Substitutions in a minibinder against a ribonuclease P protein component

The target is the ribonuclease P protein component from Bacteroidota.

Target sequence: MVDGFTFSHSERLKFRKQIETLFQQGEAFSVYPFRVVHCIAQQGTEKDAPVRAGFSVPKKKMRHAHQRNRIKRLLREAWRHRKHEVYPTVPPTLQLHIFFIFTGREIPDWPATQKAMSKIIHNLQLLKYPQDGTAG

Starting binder sequence: QSPSEENFIFTIGLMALRYSYRELAASEEATAEKLEKQRERIDSLIEHYENGDLDEFNFNSDNPYYPDVEFQ

The two are predicted to dock like this:
């Protein structure tokens, strides 16, 4: 029997309340030219990376797709070089979700991107995690 | 997709739509119509996640306030 396939009315209401809280209470900081939004999730039963990331460039900031792709590539490469420095800070029962948003006015060069990422890594290493693993 | 992967995609999508909504709401370009459209996308994301068909949600949009998202 597939009882977990159908959501009850109370389950939907509880889930919607949890989403409303997450929507209003998401943690964020800015390191020019990026804004970094993050939240803590529970690891599932399958082993996965301690940290998962999404990268974004709003169309309002960069009209042309090749500009947006260039910025996302720079961010992705800078994150790839440094993400292992955040991994030990995440408890094994939890997963950190990170959303990078470009907020600048021009395409950063590689040194500027690396400098911003260094500050971002430092901030991420200072995050506090719940002790009892009830998050998520 | 695994439940962990679906949760990751959902949380990133929600954060993207939240950012878009706040940017629009703070802009001089805000209208009731534009804000309602953004709210409808948030509702659609939530419904897709609840129904287990998040892979059918379109994360790309020609809306200038919606960020172009790449998942890792």

All structures and binding outcomes described here are computed predictions, and none has been tested by experiment.

The first variant changes binder L to F at position 14 and E to R at position 50, and is predicted to diminish binding sharply. In the starting design, L14 in the first helix lies against target I19, L22 and F23, while E50 in the second forms salt bridges with target R12 and R16. The variant has no reliable docked position. Repulsion between arginines or crowding by the larger ring could be responsible, and the starting design remains the incumbent.

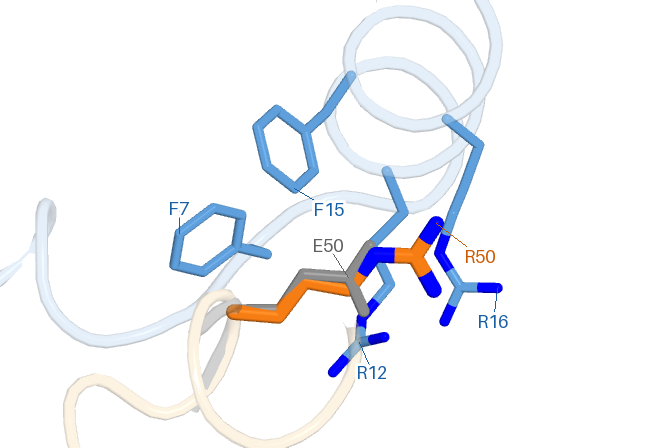
E to R at position 50, overlaid on the earlier pose near target R12, F15 and R16, with the old side chain gray, the new one orange and target residues blue. The close-ups each come from a single predicted structure, whose polar contacts are dashed; the text goes by what most predictions agree on, which may be fewer bonds.

Changing E to V at position 29 and F to R at position 71 is expected to reduce affinity greatly. Binder E29, in a loop, pairs with target K60, and F71, in the strand, only grazes target A53. No dependable complex emerges. The pair removes a salt bridge and adds positive charge, either of which may matter.

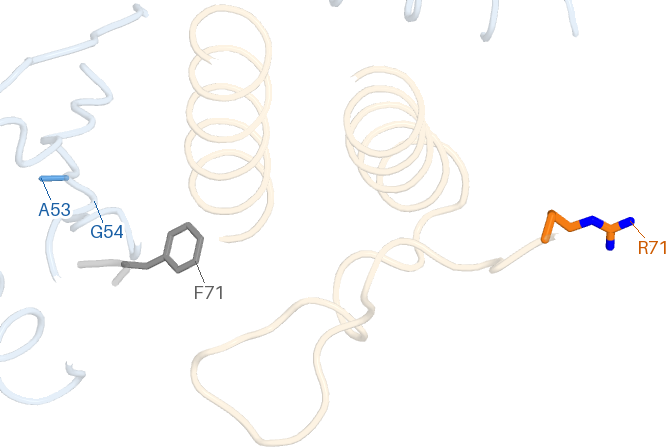
F to R at position 71, overlaid on the earlier pose near target A53 and G54.

E to K at position 5 is predicted to be strongly deleterious. Binder E5, early in the first helix, forms a salt bridge with target R52, and the lysine variant cannot be placed with confidence. Replacing an attraction with a repulsion is the likely cause.

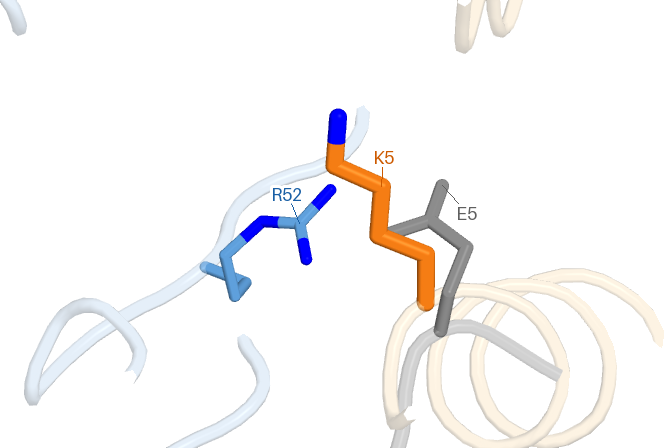
E to K at position 5, overlaid on the earlier pose beside target R52.

On its own, E to V at position 29 is predicted to destabilize the complex severely. Valine cannot pair with target K60, and the docking again becomes uncertain. This substitution is enough to account for the earlier result with position 71, which suggests that the loop's salt bridge helps anchor the binder.

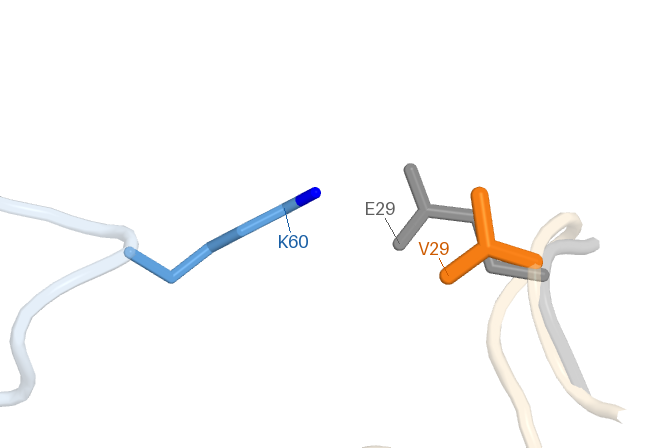
E to V at position 29, overlaid on the earlier pose beside target K60.

Y to G at position 66 is expected to enhance affinity, and this variant becomes the incumbent. Binder Y66, in the loop before the strand, has no persistent target contact, while glycine just brushes target P58 and K59. Binder M15 gains packing against target H97, and binder D68 against target R68. Glycine's flexibility may help the neighboring strand settle onto the target.

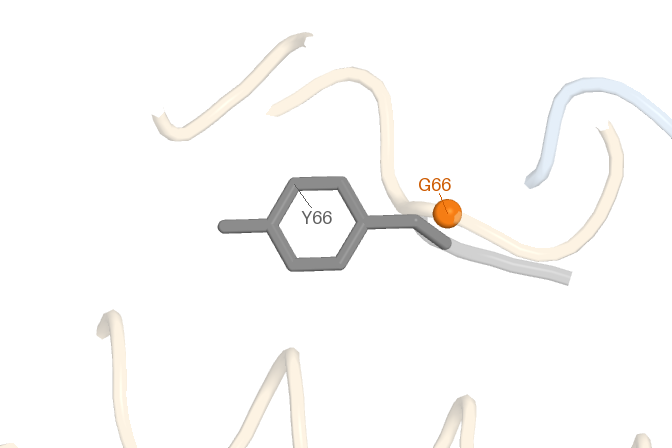
Y to G at position 66, with no target residue near enough to be drawn.

The next variant combines E to R at position 5, R to I at position 22, Y to W at position 49 and E to S at position 70, and is predicted to diminish binding. Binder I22 packs more closely on target F23, and W49 reaches target F7 and R12 as well as F15. However, R5 puts a like charge beside target R52, S70 loses the salt bridge to target R76, and binder T11 loses its hydrogen bond to target H97. The charge reversal is a plausible contributor, given the lysine result, but is not isolated.

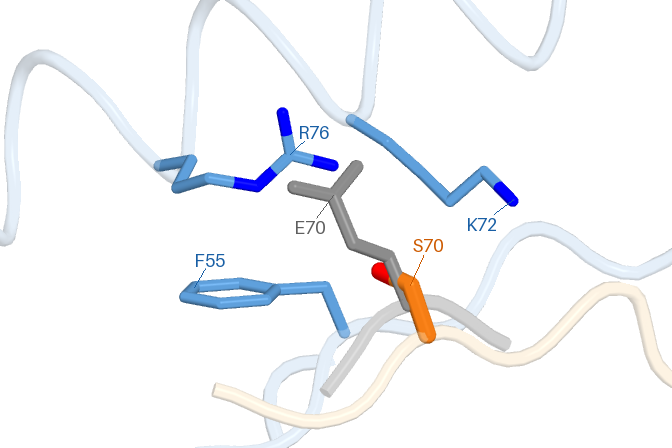
E to S at position 70, with target F55, K72 and R76.

R to Y at position 18 with E to G at position 70 is predicted to be deleterious. In the first helix, Y18 adds target F5 and I19 to the arginine's contact with F23. G70 keeps the backbone hydrogen bond to target F55 but cannot pair with R76. The binder shifts, and its L14 loses target F23. Glycine may loosen the strand, although either substitution could drive the shift.

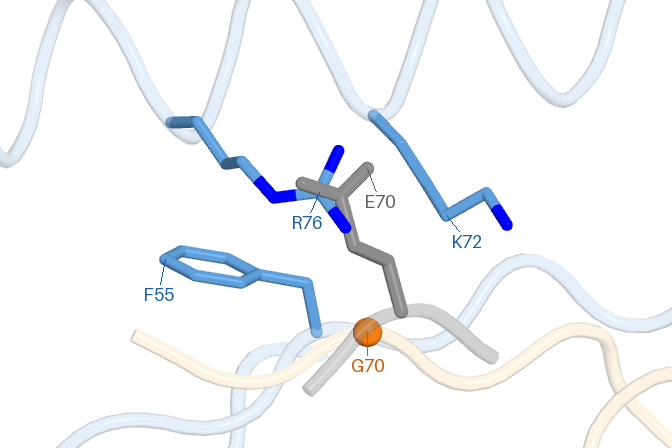
E to G at position 70, with target F55, K72 and R76.

A to K at position 26 together with V to I at position 69 is predicted to boost binding, and both enter the incumbent. Binder position 26 has no lasting target contact in either form. In the strand, V69 packs against target F99, whereas I69 only skims F55, S56, K72 and F99. The contacts do not explain the gain.

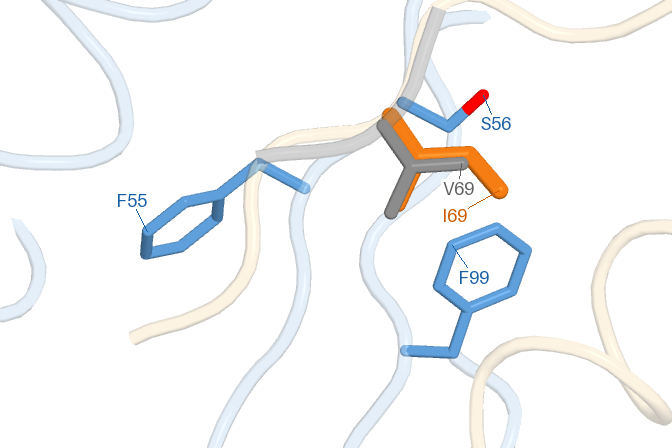
V to I at position 69, with target F55, S56 and F99.

Y to D at position 65 is predicted to be neutral, leaving the incumbent in place. Both side chains lie against target K60 from the binder's loop, and aspartate adds a salt bridge to it. Binder G66 also gains a backbone hydrogen bond with target K59. These polar gains may merely offset the loss of the ring.

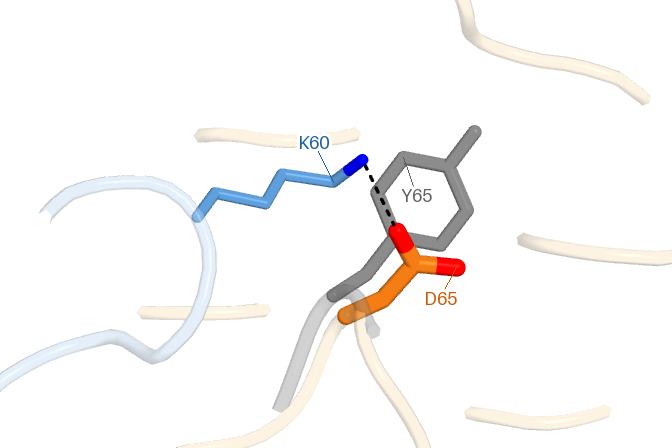
Y to D at position 65, beside target K60.

D to N at position 68 is expected to leave affinity about the same and is not retained. Binder D68 forms salt bridges with target R68 and K72 and a backbone hydrogen bond with target V57. Asparagine replaces these with a backbone-mediated hydrogen bond to target K72. The negative charge thus appears dispensable when a polar residue of similar size takes its place.

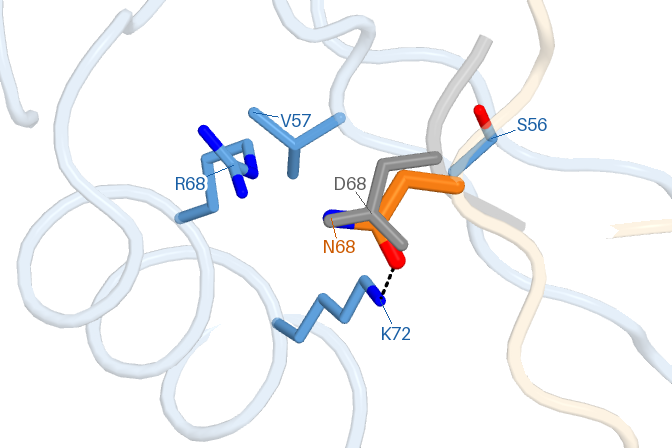
D to N at position 68, with target S56, V57, R68 and K72.

N to W at position 51 is predicted to destabilize the complex markedly. Binder N51, in the second helix, hydrogen bonds to target R12, and the tryptophan variant finds no convincing binding mode. The bulky ring may fit poorly at a site suited to a small polar group.

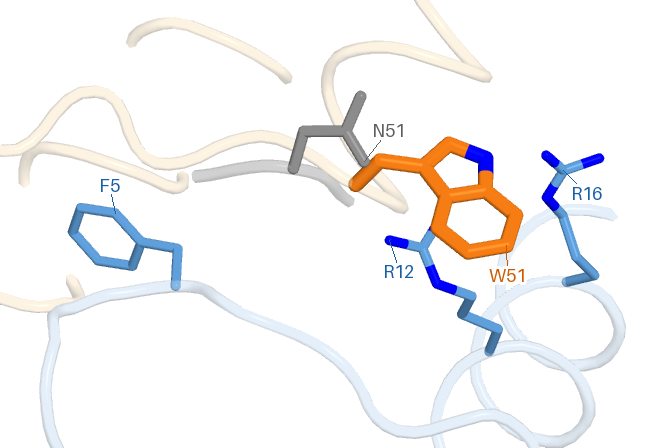
N to W at position 51, overlaid on the earlier pose near target F5, R12 and R16.

Substituting E to W at position 6 and F to D at position 8 is expected to reduce affinity drastically. In the first helix, E6 makes no regular target contact, but F8 rests against target R52, A53 and H97. The variant's placement is unreliable. Loss of the aromatic packing is the more evident explanation, though a tryptophan effect cannot be excluded.

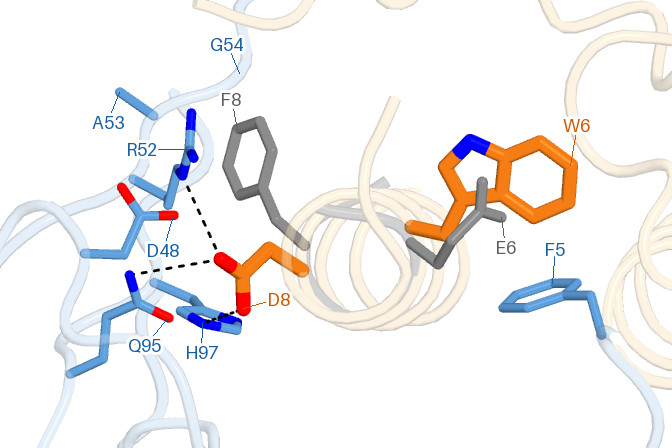
F to D at position 8 and E to W at position 6, with target residues including R52, A53 and H97.

E to D at position 29 with D to Q at position 68 is predicted to diminish binding. Binder D29 keeps its charge but makes only marginal contact with target K60. Q68 gives up both salt bridges for backbone-mediated hydrogen bonds to target S56 and K72 and packing on K59. Because asparagine is tolerated at 68 and valine is not at 29, the shorter reach of D29 is a reasonable suspect, although glutamine's length may contribute.

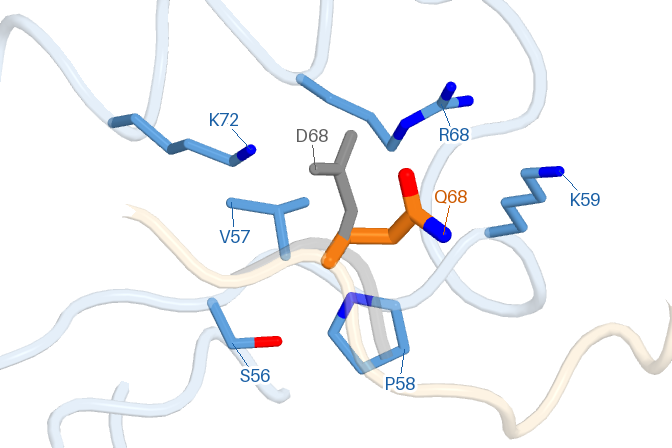
D to Q at position 68, with target S56, V57, K59, R68 and K72.

D to K at position 68 with E to L at position 70 is predicted to be highly deleterious. The incumbent's two strand acids pair with target R68, K72 and R76, and the variant has no well-defined docking. It removes both acids and sets a lysine against this basic patch, so repulsion probably contributes.

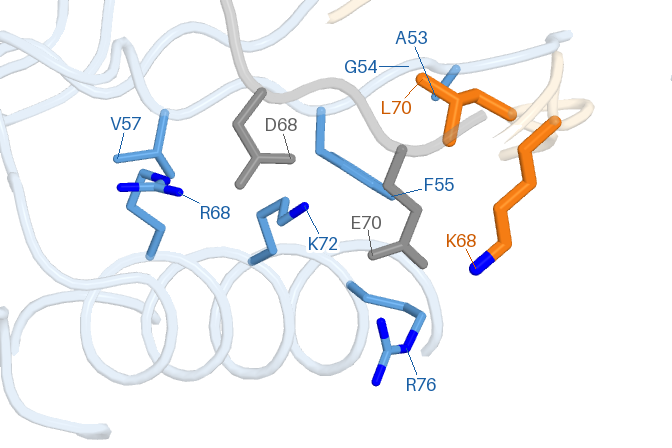
D to K at position 68 and E to L at position 70, overlaid on the earlier pose near target F55, R68, K72 and R76.

E to V at position 70 is predicted to be neutral, and the incumbent stands. Valine loses the salt bridge to target R76 but keeps the backbone hydrogen bond to F55 and packs against K72 and R76. That salt bridge therefore seems replaceable, and its loss alone is unlikely to explain the serine, glycine and leucine variants. Valine's preference for strands may help it compensate.

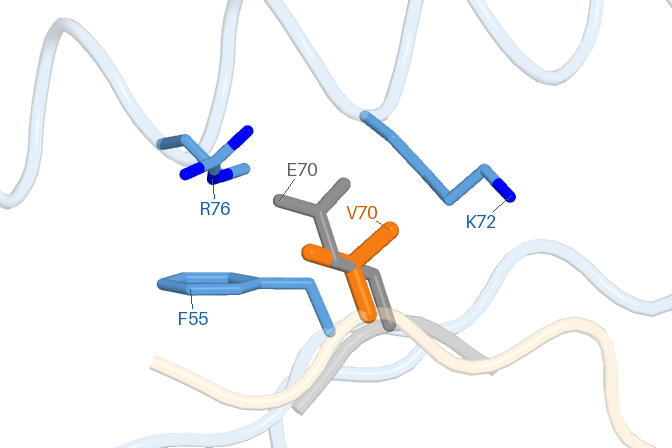
E to V at position 70, with target F55, K72 and R76.

I to F at position 12 with N to M at position 60 is expected to reduce affinity. Like isoleucine, F12 packs from the first helix onto target G54 and F99, while M60 loses the loop's faint contact with target K59. The salt bridge between binder E5 and target R52 also disappears. The larger ring may displace the helix, but the two effects cannot be separated.

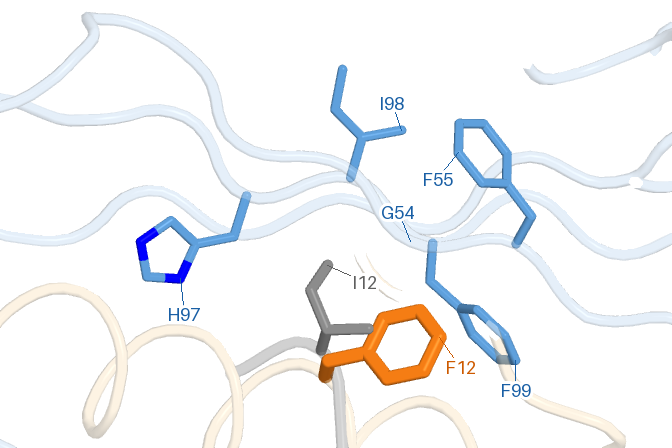
I to F at position 12, with target G54, H97 and F99.

A variant with R to F at position 18, Q to M at position 38, R to E at position 41 and Y to D at position 65 is predicted to be beneficial and becomes the incumbent. Binder F18 packs on target I19, whereas arginine lay on F23. Positions 38 and 41, in the second helix, remain without steady target contacts, and D65 only lightly meets target K60. Binder M15 gains target L22, Y19 gains P58, and G66 again bonds to the K59 backbone. Better hydrophobic packing and a more negative binder may both help. The aspartate alone is neutral, and no single substitution can be credited.

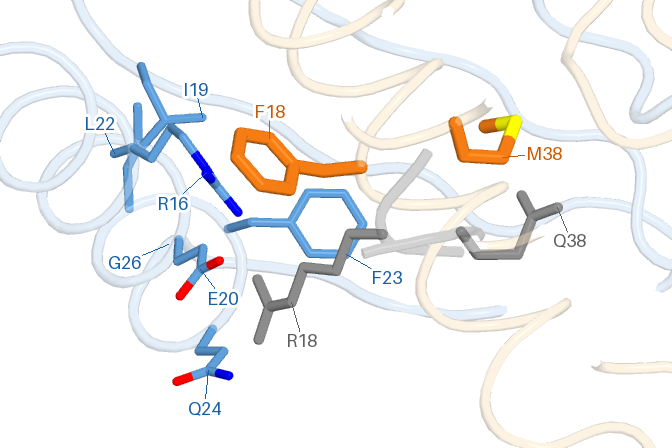
R to F at position 18 and Q to M at position 38, with target residues including I19, L22 and F23.

This incumbent is the best design overall, with a confidently modelled interface and much stronger predicted binding than the start. It carries F18, K26, M38, E41, D65, G66 and I69.

Final binder sequence: QSPSEENFIFTIGLMALFYSYRELAKSEEATAEKLEKMREEIDSLIEHYENGDLDEFNFNSDNPDGPDIEFQ

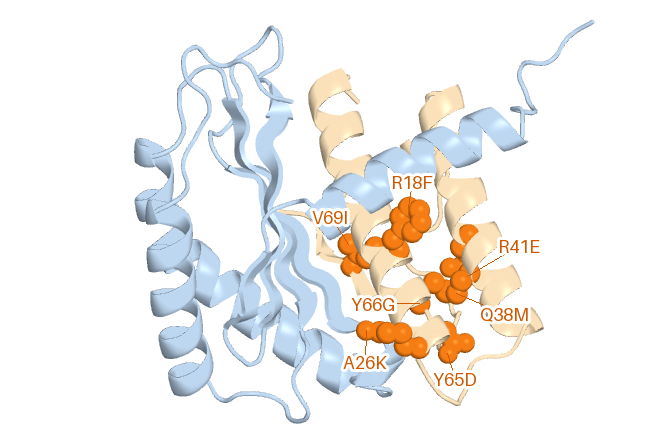
The final complex, with the target pale blue, the binder pale orange and side chains that differ from the start as orange spheres.

The predictions favor a binder with a hydrophobic helix face and an adjoining strand, flanked by acidic residues. On the first helix, binder F8 covers target R52, A53 and H97, while I12, M15 and A16 meet target F99, and L14 and F18 meet target I19. Binder positions 68, 70 and 72 make backbone hydrogen bonds to target V57, F55 and A53, with glycine preferred over tyrosine at nearby position 66. Glutamate is favored at binder positions 5 and 29, opposite target R52 and K60. The strand's acids are individually more forgiving, with asparagine tolerated at 68 and valine at 70.

The predictions disfavor lysine at binder position 5, valine at 29 and tryptophan at 51. Combined substitutions also argue, less directly, against positive charge at 50 or 68, a shorter acid at 29, loss of the ring at 8 and added bulk at 12 or 14.